User: The target is a head-tail joining protein from Nitrospirillum, possibly just one domain of it: MPDVFDVALDALYADPNMACDGVYTPDGGAPVAVRVVWAQPDRDFSSSNGGGVTARATIARIRTSELPAAARGAALVVDGVPYQVDKPTQPGKRRREWHLELSPL

The starting design is an 87-residue minibinder: SEYEKIVEKAKENLSYFKGLSPELNPAVIKLEKIFKEDNPKKLEVAEAIIELGIIIIKVVKKGVSLKIKAKTFLKIVLEIIEFFDNN

Backbone model:
Amino acid sequence: MPDVFDVALDALYADPNMACDGVYTPDGGAPVAVRVVWAQPDRDFSSSNGGGVTARATIARIRTSELPAAARGAALVVDGVPYQVDKPTQPGKRRREWHLELSPL
Amino acid sequence: SEYEKIVEKAKENLSYFKGLSPELNPAVIKLEKIFKEDNPKKLEVAEAIIELGIIIIKVVKKGVSLKIKAKTFLKIVLEIIEFFDNN
Repeated sequence: MPDVFDVALDALYADPNMACDGVYTPDGGAPVAVRVVWAQPDRDFSSSNGGGVTARATIARIRTSELPAAARGAALVVDGVPYQVDKPTQPGKRRREWHLELSPL
Repeated sequence: SEYEKIVEKAKENLSYFKGLSPELNPAVIKLEKIFKEDNPKKLEVAEAIIELGIIIIKVVKKGVSLKIKAKTFLKIVLEIIEFFDNN
């Protein structure tokens, strides 16, 4: 039986209001179609410390089921806008998602 | 706590979905009952929030217009999933 959290996560990534289409291309590799959820902090209330360090990088979330591996230097195009992957991480014990810190172009 | 903040967001946004579609009503009512319990299990709360979120996705696909409020609740669903993954 699929995990209820996996089912929910898949439904969220399929929703066009939550996620959008992207293409991840490893350096020197073939492009992979992915669904992307933008991970933006709530900047309206950054009086705590996120404030100590400030403005969050642009972060894309992609399910591990669509992207088994991710690396710095890959390209990610989302809605026609190209980004470079600066730092991939997999938060949480279940590693359901990649969080990709991005820079433009 | 992080969990209590997520649940408060769900409580604050729950009324928006009452009466929008008959498909939503059982999930809204279930979550209202759970929120009135003295010490509900965190997993029960999470599953009820997720259940409502999944039905919201289905209802929005059928053309019920409230996409901004739906997205707000779906972000709460993401937060509760992430909480359980980190804890």

How does it sit on the target?

Reply: It binds through its third and fourth helices in the model. Binder Leu43, Ile50, Ile57, Leu74, Val77, Leu78, Ile81 and Phe84 cover a target helix bearing Phe5, Ala8, Ala11 and Leu12. On one side, binder Lys67, Lys71 and Lys75 meet the target's Asn17–Met18 loop. On the other, binder Asp85 and Asn86 hydrogen-bond to the backbone of target Lys93 and Gly92, and Asp85 forms a salt bridge with target Arg96.

All structures and binding effects here are a prediction model's presumably sensible estimates, not measurements.

User: What does K71N+L78K+F84Y do to this baseline?

Reply: It is expected to reduce affinity sharply. No reliable binding arrangement emerges. Originally, Lys71 touches target Asn17, Leu78 meets target Leu12 and Arg61, and Phe84 rests on target Phe5. A lysine between a leucine and an arginine seems unfavorable, but the mutations cannot be separated.

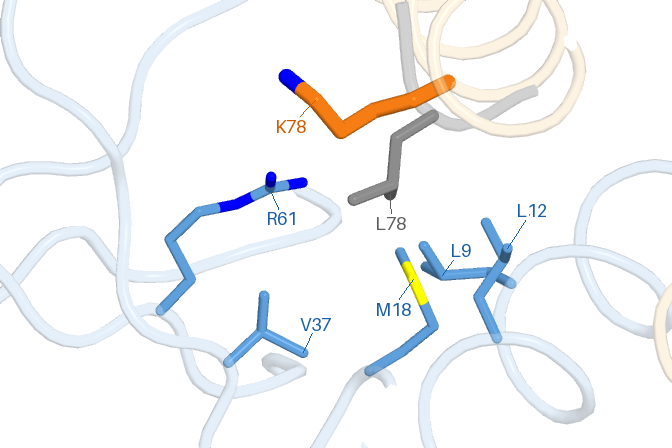
Close-up of L78K near target Leu12, Met18 and Arg61, with the old side chain gray, the new one orange and target residues blue. These views use one predicted model apiece and draw its polar contacts as dashes; the description keeps to bonds found in a majority of the models.

User: What about D85W?

Reply: Predicted affinity is essentially unchanged, so Asp85 stays. Tryptophan gives up the salt bridge to target Arg96 but keeps the backbone bond to Lys93 and spreads onto Phe5, Asp6 and Leu9. The added surface may offset the lost charge pair.

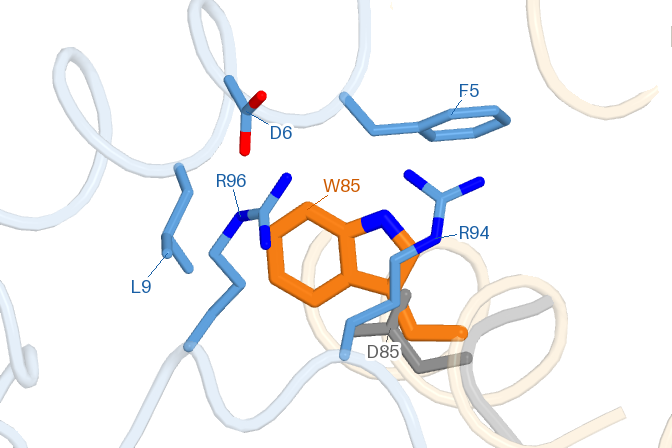
D85W with target Phe5, Asp6, Leu9, Arg94 and Arg96.

User: And E47I+V77F+N86K?

Reply: The modelled interface deteriorates severely, leaving no dependable pose. In the baseline, Glu47 grazes target Val4, Val77 sits against target Leu12, and Asn86 bonds to the target Gly92 backbone. Phenylalanine may crowd Leu12, though either other mutation could contribute.

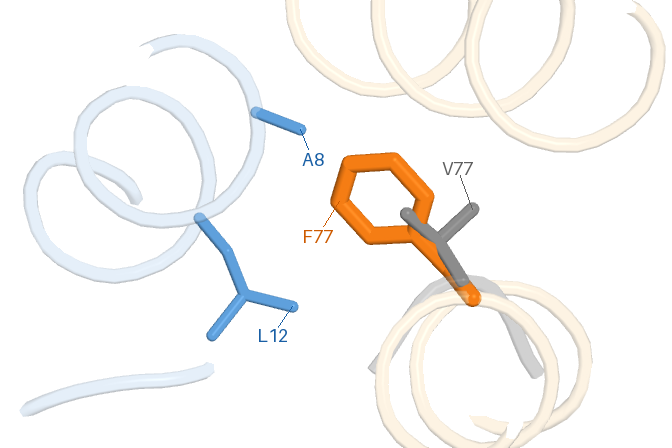
V77F beside target Ala8 and Leu12.

User: How does V77Y+E82Q+F84L fare?

Reply: This trial is expected to reduce affinity greatly, and the binder's placement becomes uncertain. Besides putting a ring beside target Leu12, it removes the ring against target Phe5 and neutralizes Glu82, which skims target Arg61 and His99. Crowding at 77 is again plausible but unproven.

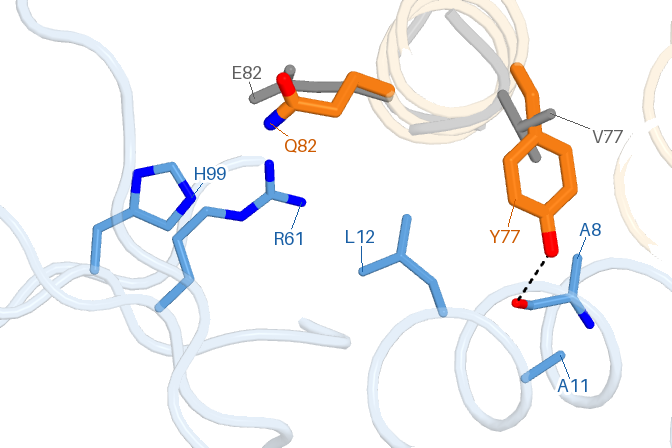
V77Y and E82Q with target Ala8, Leu12, Arg61 and His99.

User: What happens with L74I?

Reply: The modelled interface deteriorates drastically, and no convincing complex forms. Leu74 normally fits against target Leu12 and Met18. Isoleucine is equally hydrophobic but branches closer to the backbone, which suggests that shape matters here.

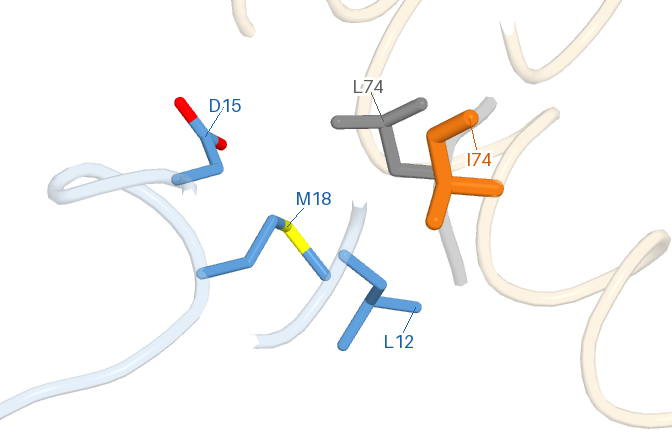
L74I among target Leu12, Asp15 and Met18.

User: And F84W?

Reply: It is expected to reduce affinity. Tryptophan still lies against target Phe5 and gains no new partner, while contact with target Ala8 passes from binder Ile50 to Ile54. The larger ring may nudge the helices, but the contacts give no clear cause.

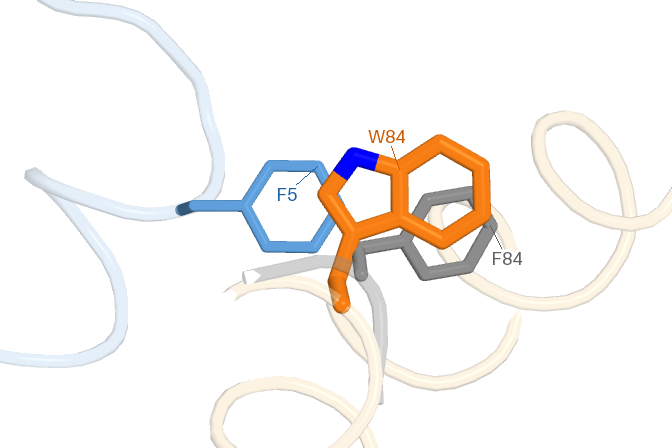
F84W against target Phe5.

User: What does L78M do?

Reply: The modelled interface holds about level, and Leu78 is retained. Methionine keeps target Leu12 and Arg61 and also reaches Val37, while binder Val77 loses Leu12. A flexible nonpolar chain appears to be a fair substitute.

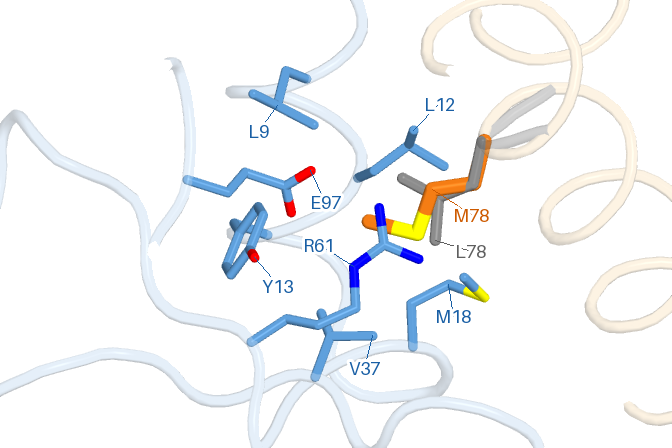
L78M with target Leu12, Met18, Val37 and Arg61.

User: How about K67R?

Reply: Little change in affinity is expected, and the baseline stands. Lysine rests against target Asn17, whereas arginine only brushes it. That edge contact seems to contribute little.

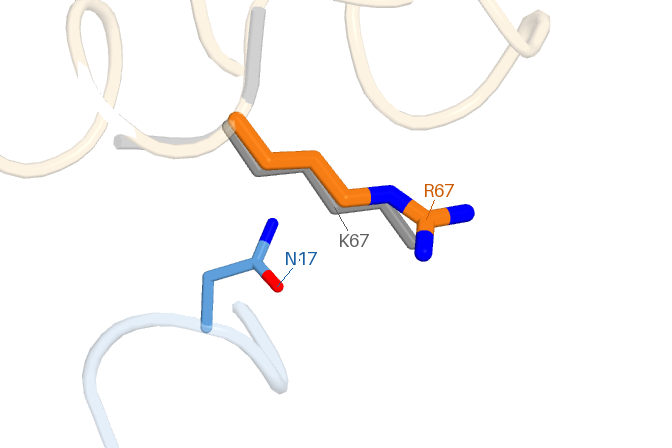
K67R next to target Asn17.

User: And E82G?

Reply: Predicted affinity stays about the same, so the mutation is not kept. Glycine drops the glutamate's faint contacts with target Arg61 and His99. Binder Lys75 also loses target Met18, and binder Ile81 loses target Ala8, without evident cost.

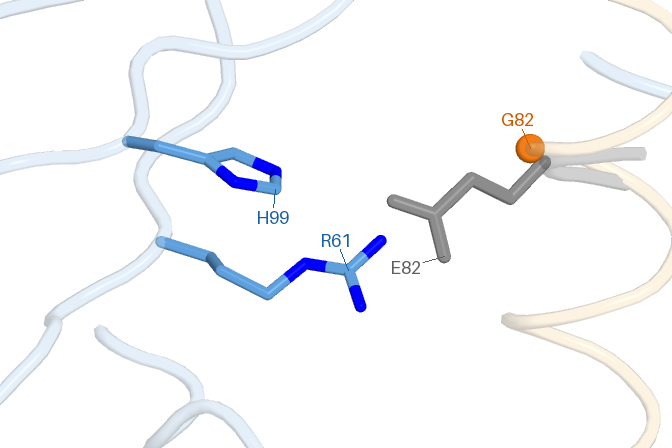
E82G near target Arg61 and His99.

User: What comes of K75Y?

Reply: It is expected to enhance affinity and becomes the baseline. Lysine touches only target Met18. Tyrosine keeps that contact, extends across target Val37, Trp38, Gln40 and Pro41, and hydrogen-bonds to the Trp38 backbone. Its ring probably covers the patch while its hydroxyl anchors it to the strand.

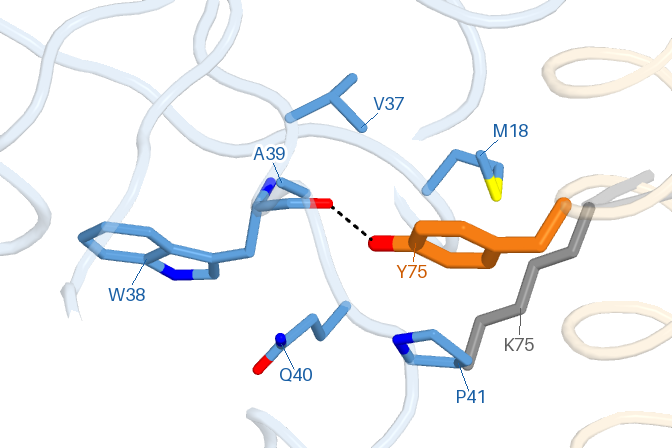
K75Y with target Met18, Val37, Trp38, Gln40 and Pro41.

User: What about L78V+I81L+F84Y on that baseline?

Reply: The modelled interface deteriorates markedly. Valine hardly reaches target Leu12, Met18 and Arg61, all of which Leu78 contacts. Leu81 adds target Ala8 and Leu9, and Tyr84 stays on target Phe5, but binder Tyr75 loses Val37 and binder Val77 loses Leu12. A gap at 78 is a likely cause, though it is not isolated.

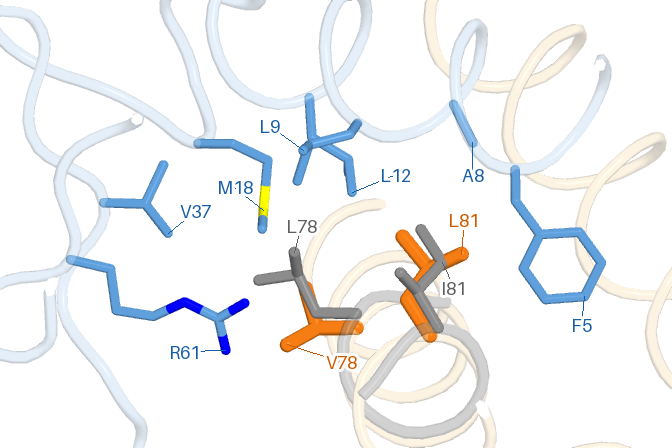
I81L and L78V with target Phe5, Ala8, Leu9, Leu12, Met18 and Arg61.

User: And K71H+Y75F+E82Y?

Reply: Together they are expected to reduce affinity substantially. His71 gains a bond to the target Asn17 backbone, but Phe75, lacking a hydroxyl, loses the Trp38 bond and the Pro41 contact. Tyr82 touches target Pro91 in place of the salt bridge that Glu82 makes with target Arg61 in this baseline. Either polar loss could matter.

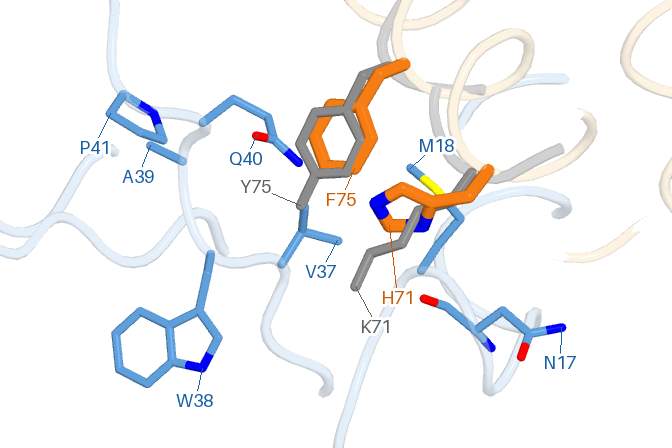
Y75F and K71H with target Asn17, Met18, Val37, Trp38 and Pro41.

User: What does D85R do?

Reply: The modelled interface deteriorates. Arginine pairs with target Asp6 and touches Phe5, but the Arg96 salt bridge and Lys93 backbone bond disappear. Its charge now sits near target Arg94 and Arg96. Since neutral tryptophan is tolerated on the starting design, repulsion or the lost backbone bond seems a better explanation than the missing salt bridge alone.

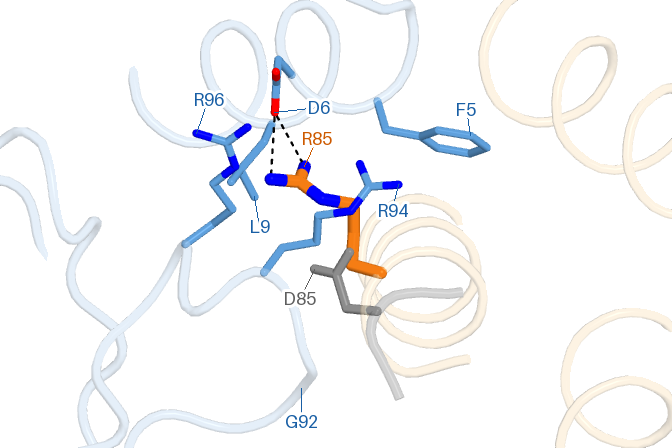
D85R with target Phe5, Asp6, Arg94 and Arg96.

User: How does K71R+Y75W+E82K turn out?

Reply: It is expected to reduce affinity by a wide margin. Arg71, like lysine, only skims target Asn17 and Met18. Trp75 keeps target Met18 and Val37 but loses the Trp38 bond and the reach to Gln40 and Pro41. Lys82 gives up the salt bridge to target Arg61 and finds no lasting partner. The changes at 75 and 82 are the likelier causes.

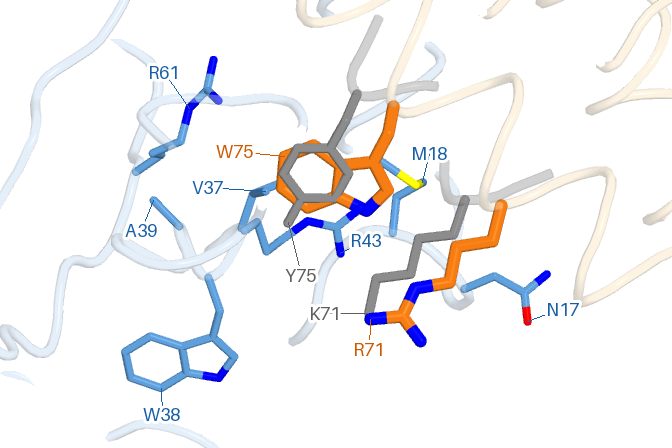
Y75W and K71R with target Asn17, Met18, Val37 and Trp38.

User: And L78E?

Reply: The modelled interface deteriorates badly. Glutamate forms a salt bridge with target Arg61 and still touches Leu12, but loses Met18. Binder Tyr75 and Val77 also slip off target Val37 and Leu12, respectively. Placing a charge in this largely nonpolar site probably costs more than the salt bridge repays.

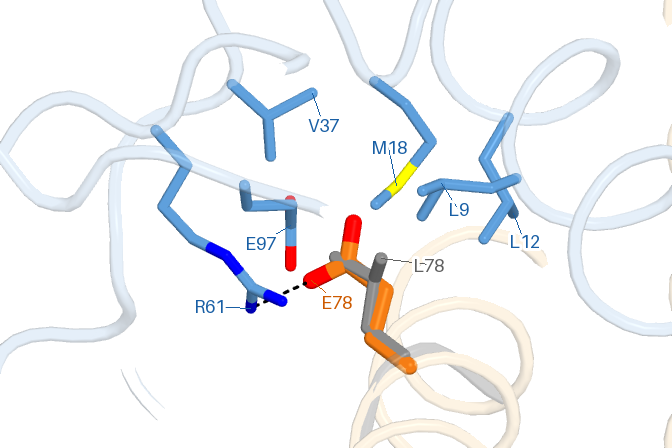
L78E among target Leu12, Met18, Val37 and Arg61.

User: What about K67Q+K71R+E82D?

Reply: This combination is expected to enhance affinity, and all three mutations join the baseline. Where both lysines make only glancing contact, Gln67 hydrogen-bonds to target Asn17, while Arg71 bonds to the target Asn17 and Pro41 backbones and pairs with Asp44. Asp82 keeps the salt bridge to target Arg61, although it lies near the like-charged Glu97.

The new polar network may explain the gain, but no single mutation can be credited. Arg71 makes none of those bonds alongside Trp75 and Lys82, so its role seems to depend on context.

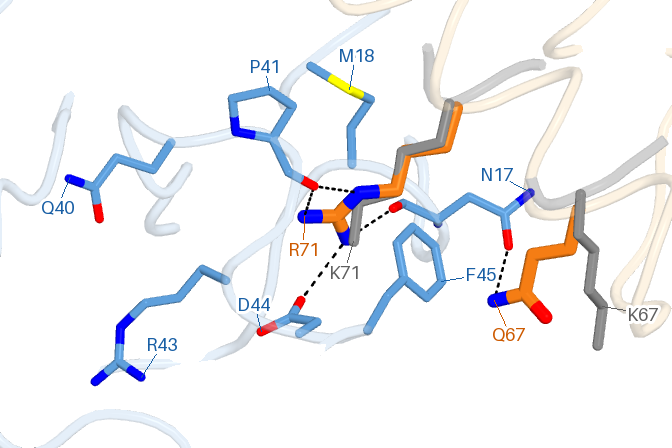
K71R and K67Q with target Asn17, Met18, Pro41 and Asp44.

User: What does Y75L do from there?

Reply: It is expected to reduce affinity. Leucine retains only target Met18, giving up Val37, Gln40, Pro41 and the Trp38 bond. Binder Arg71 also loses its bond to Pro41, suggesting that tyrosine helps position it.

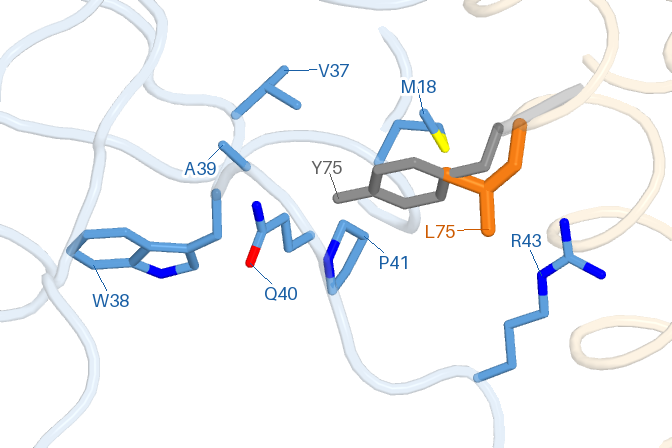
Y75L with target Met18, Val37, Trp38, Gln40 and Pro41.

User: And Y75N?

Reply: The modelled interface deteriorates. Asparagine touches target Met18 and Gln40 but appears too short to bond with Trp38. Binder Arg71 loses its backbone bonds to target Asn17 and Pro41. Polarity alone does not seem to replace tyrosine's reach.

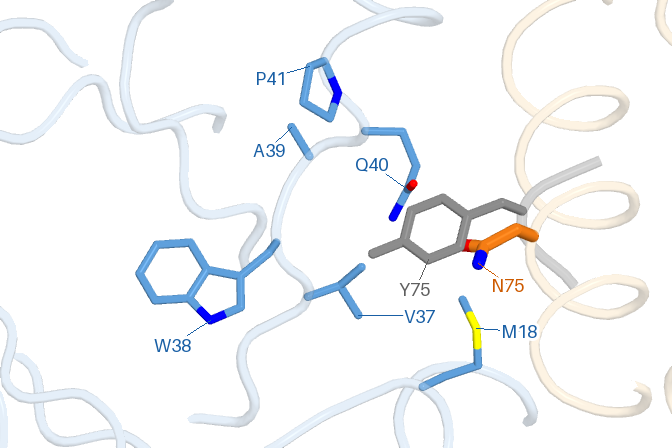
Y75N with target Met18, Trp38, Gln40 and Pro41.

User: How about I81L?

Reply: Expected affinity hardly moves, so Ile81 stays. Both side chains contact target Phe5, Ala8 and Leu9. Binder Asp85 gains bonds to the target Lys93 and Arg94 backbone, while binder Ile50 loses target Val4 and Ala8, and the shifts may cancel. This also makes I81L an unlikely sole cause of the earlier loss with L78V and F84Y.

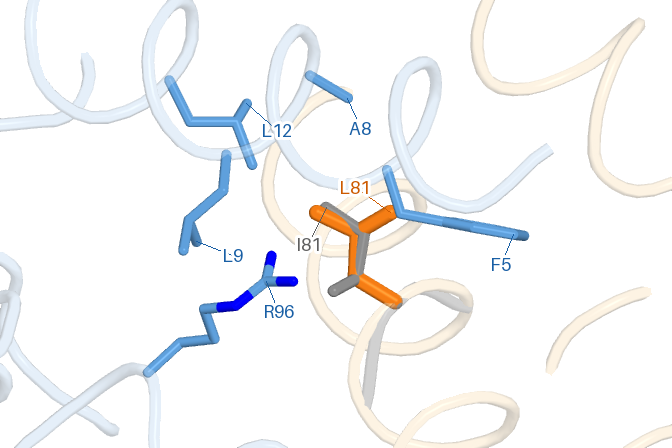
I81L beside target Phe5, Ala8 and Leu9.

User: Which design is best overall?

Reply: The one carrying K67Q+K71R+K75Y+E82D. Its interface is confidently modelled, and it is expected to enhance affinity greatly over the start.

Its sequence is: SEYEKIVEKAKENLSYFKGLSPELNPAVIKLEKIFKEDNPKKLEVAEAIIELGIIIIKVVKKGVSLQIKARTFLYIVLEIIDFFDNN

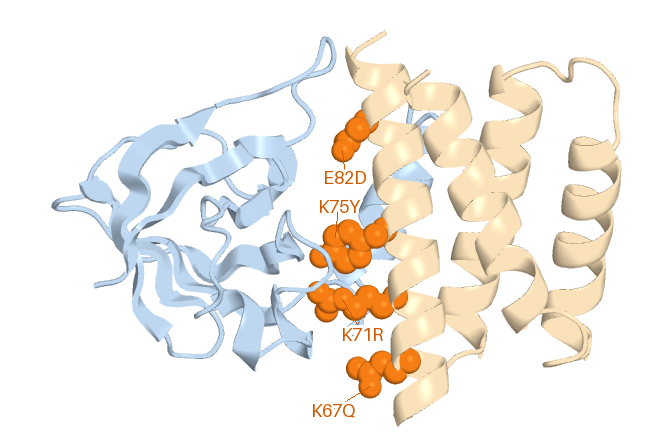
The final complex, with the target pale blue, the binder pale orange and side chains that differ from the start as orange spheres.

User: What does this target want from a binder?

Reply: The predictions favor a closely fitted nonpolar face over target Phe5, Ala8, Leu9 and Leu12. On the binder, that means leucine at 74, leucine or methionine at 78, isoleucine or leucine at 81, and phenylalanine at 84, supported by Leu43, Ile50, Ile57 and Val77.

At 75 they favor tyrosine, which spans target Met18 to Pro41 and bonds to the Trp38 backbone. Around the rim, Gln67, Arg71 and Asp82 are favored as a set, engaging target Asn17, Pro41, Asp44 and Arg61. Asp85 suits the target's basic loop, though tryptophan is tolerated.

They argue against isoleucine at 74, glutamate at 78, tryptophan at 84, arginine at 85, and leucine or asparagine at 75. Aromatic rings at 77, lysine or valine at 78, and other rings at 75 also look risky, but that evidence comes only from combined mutations.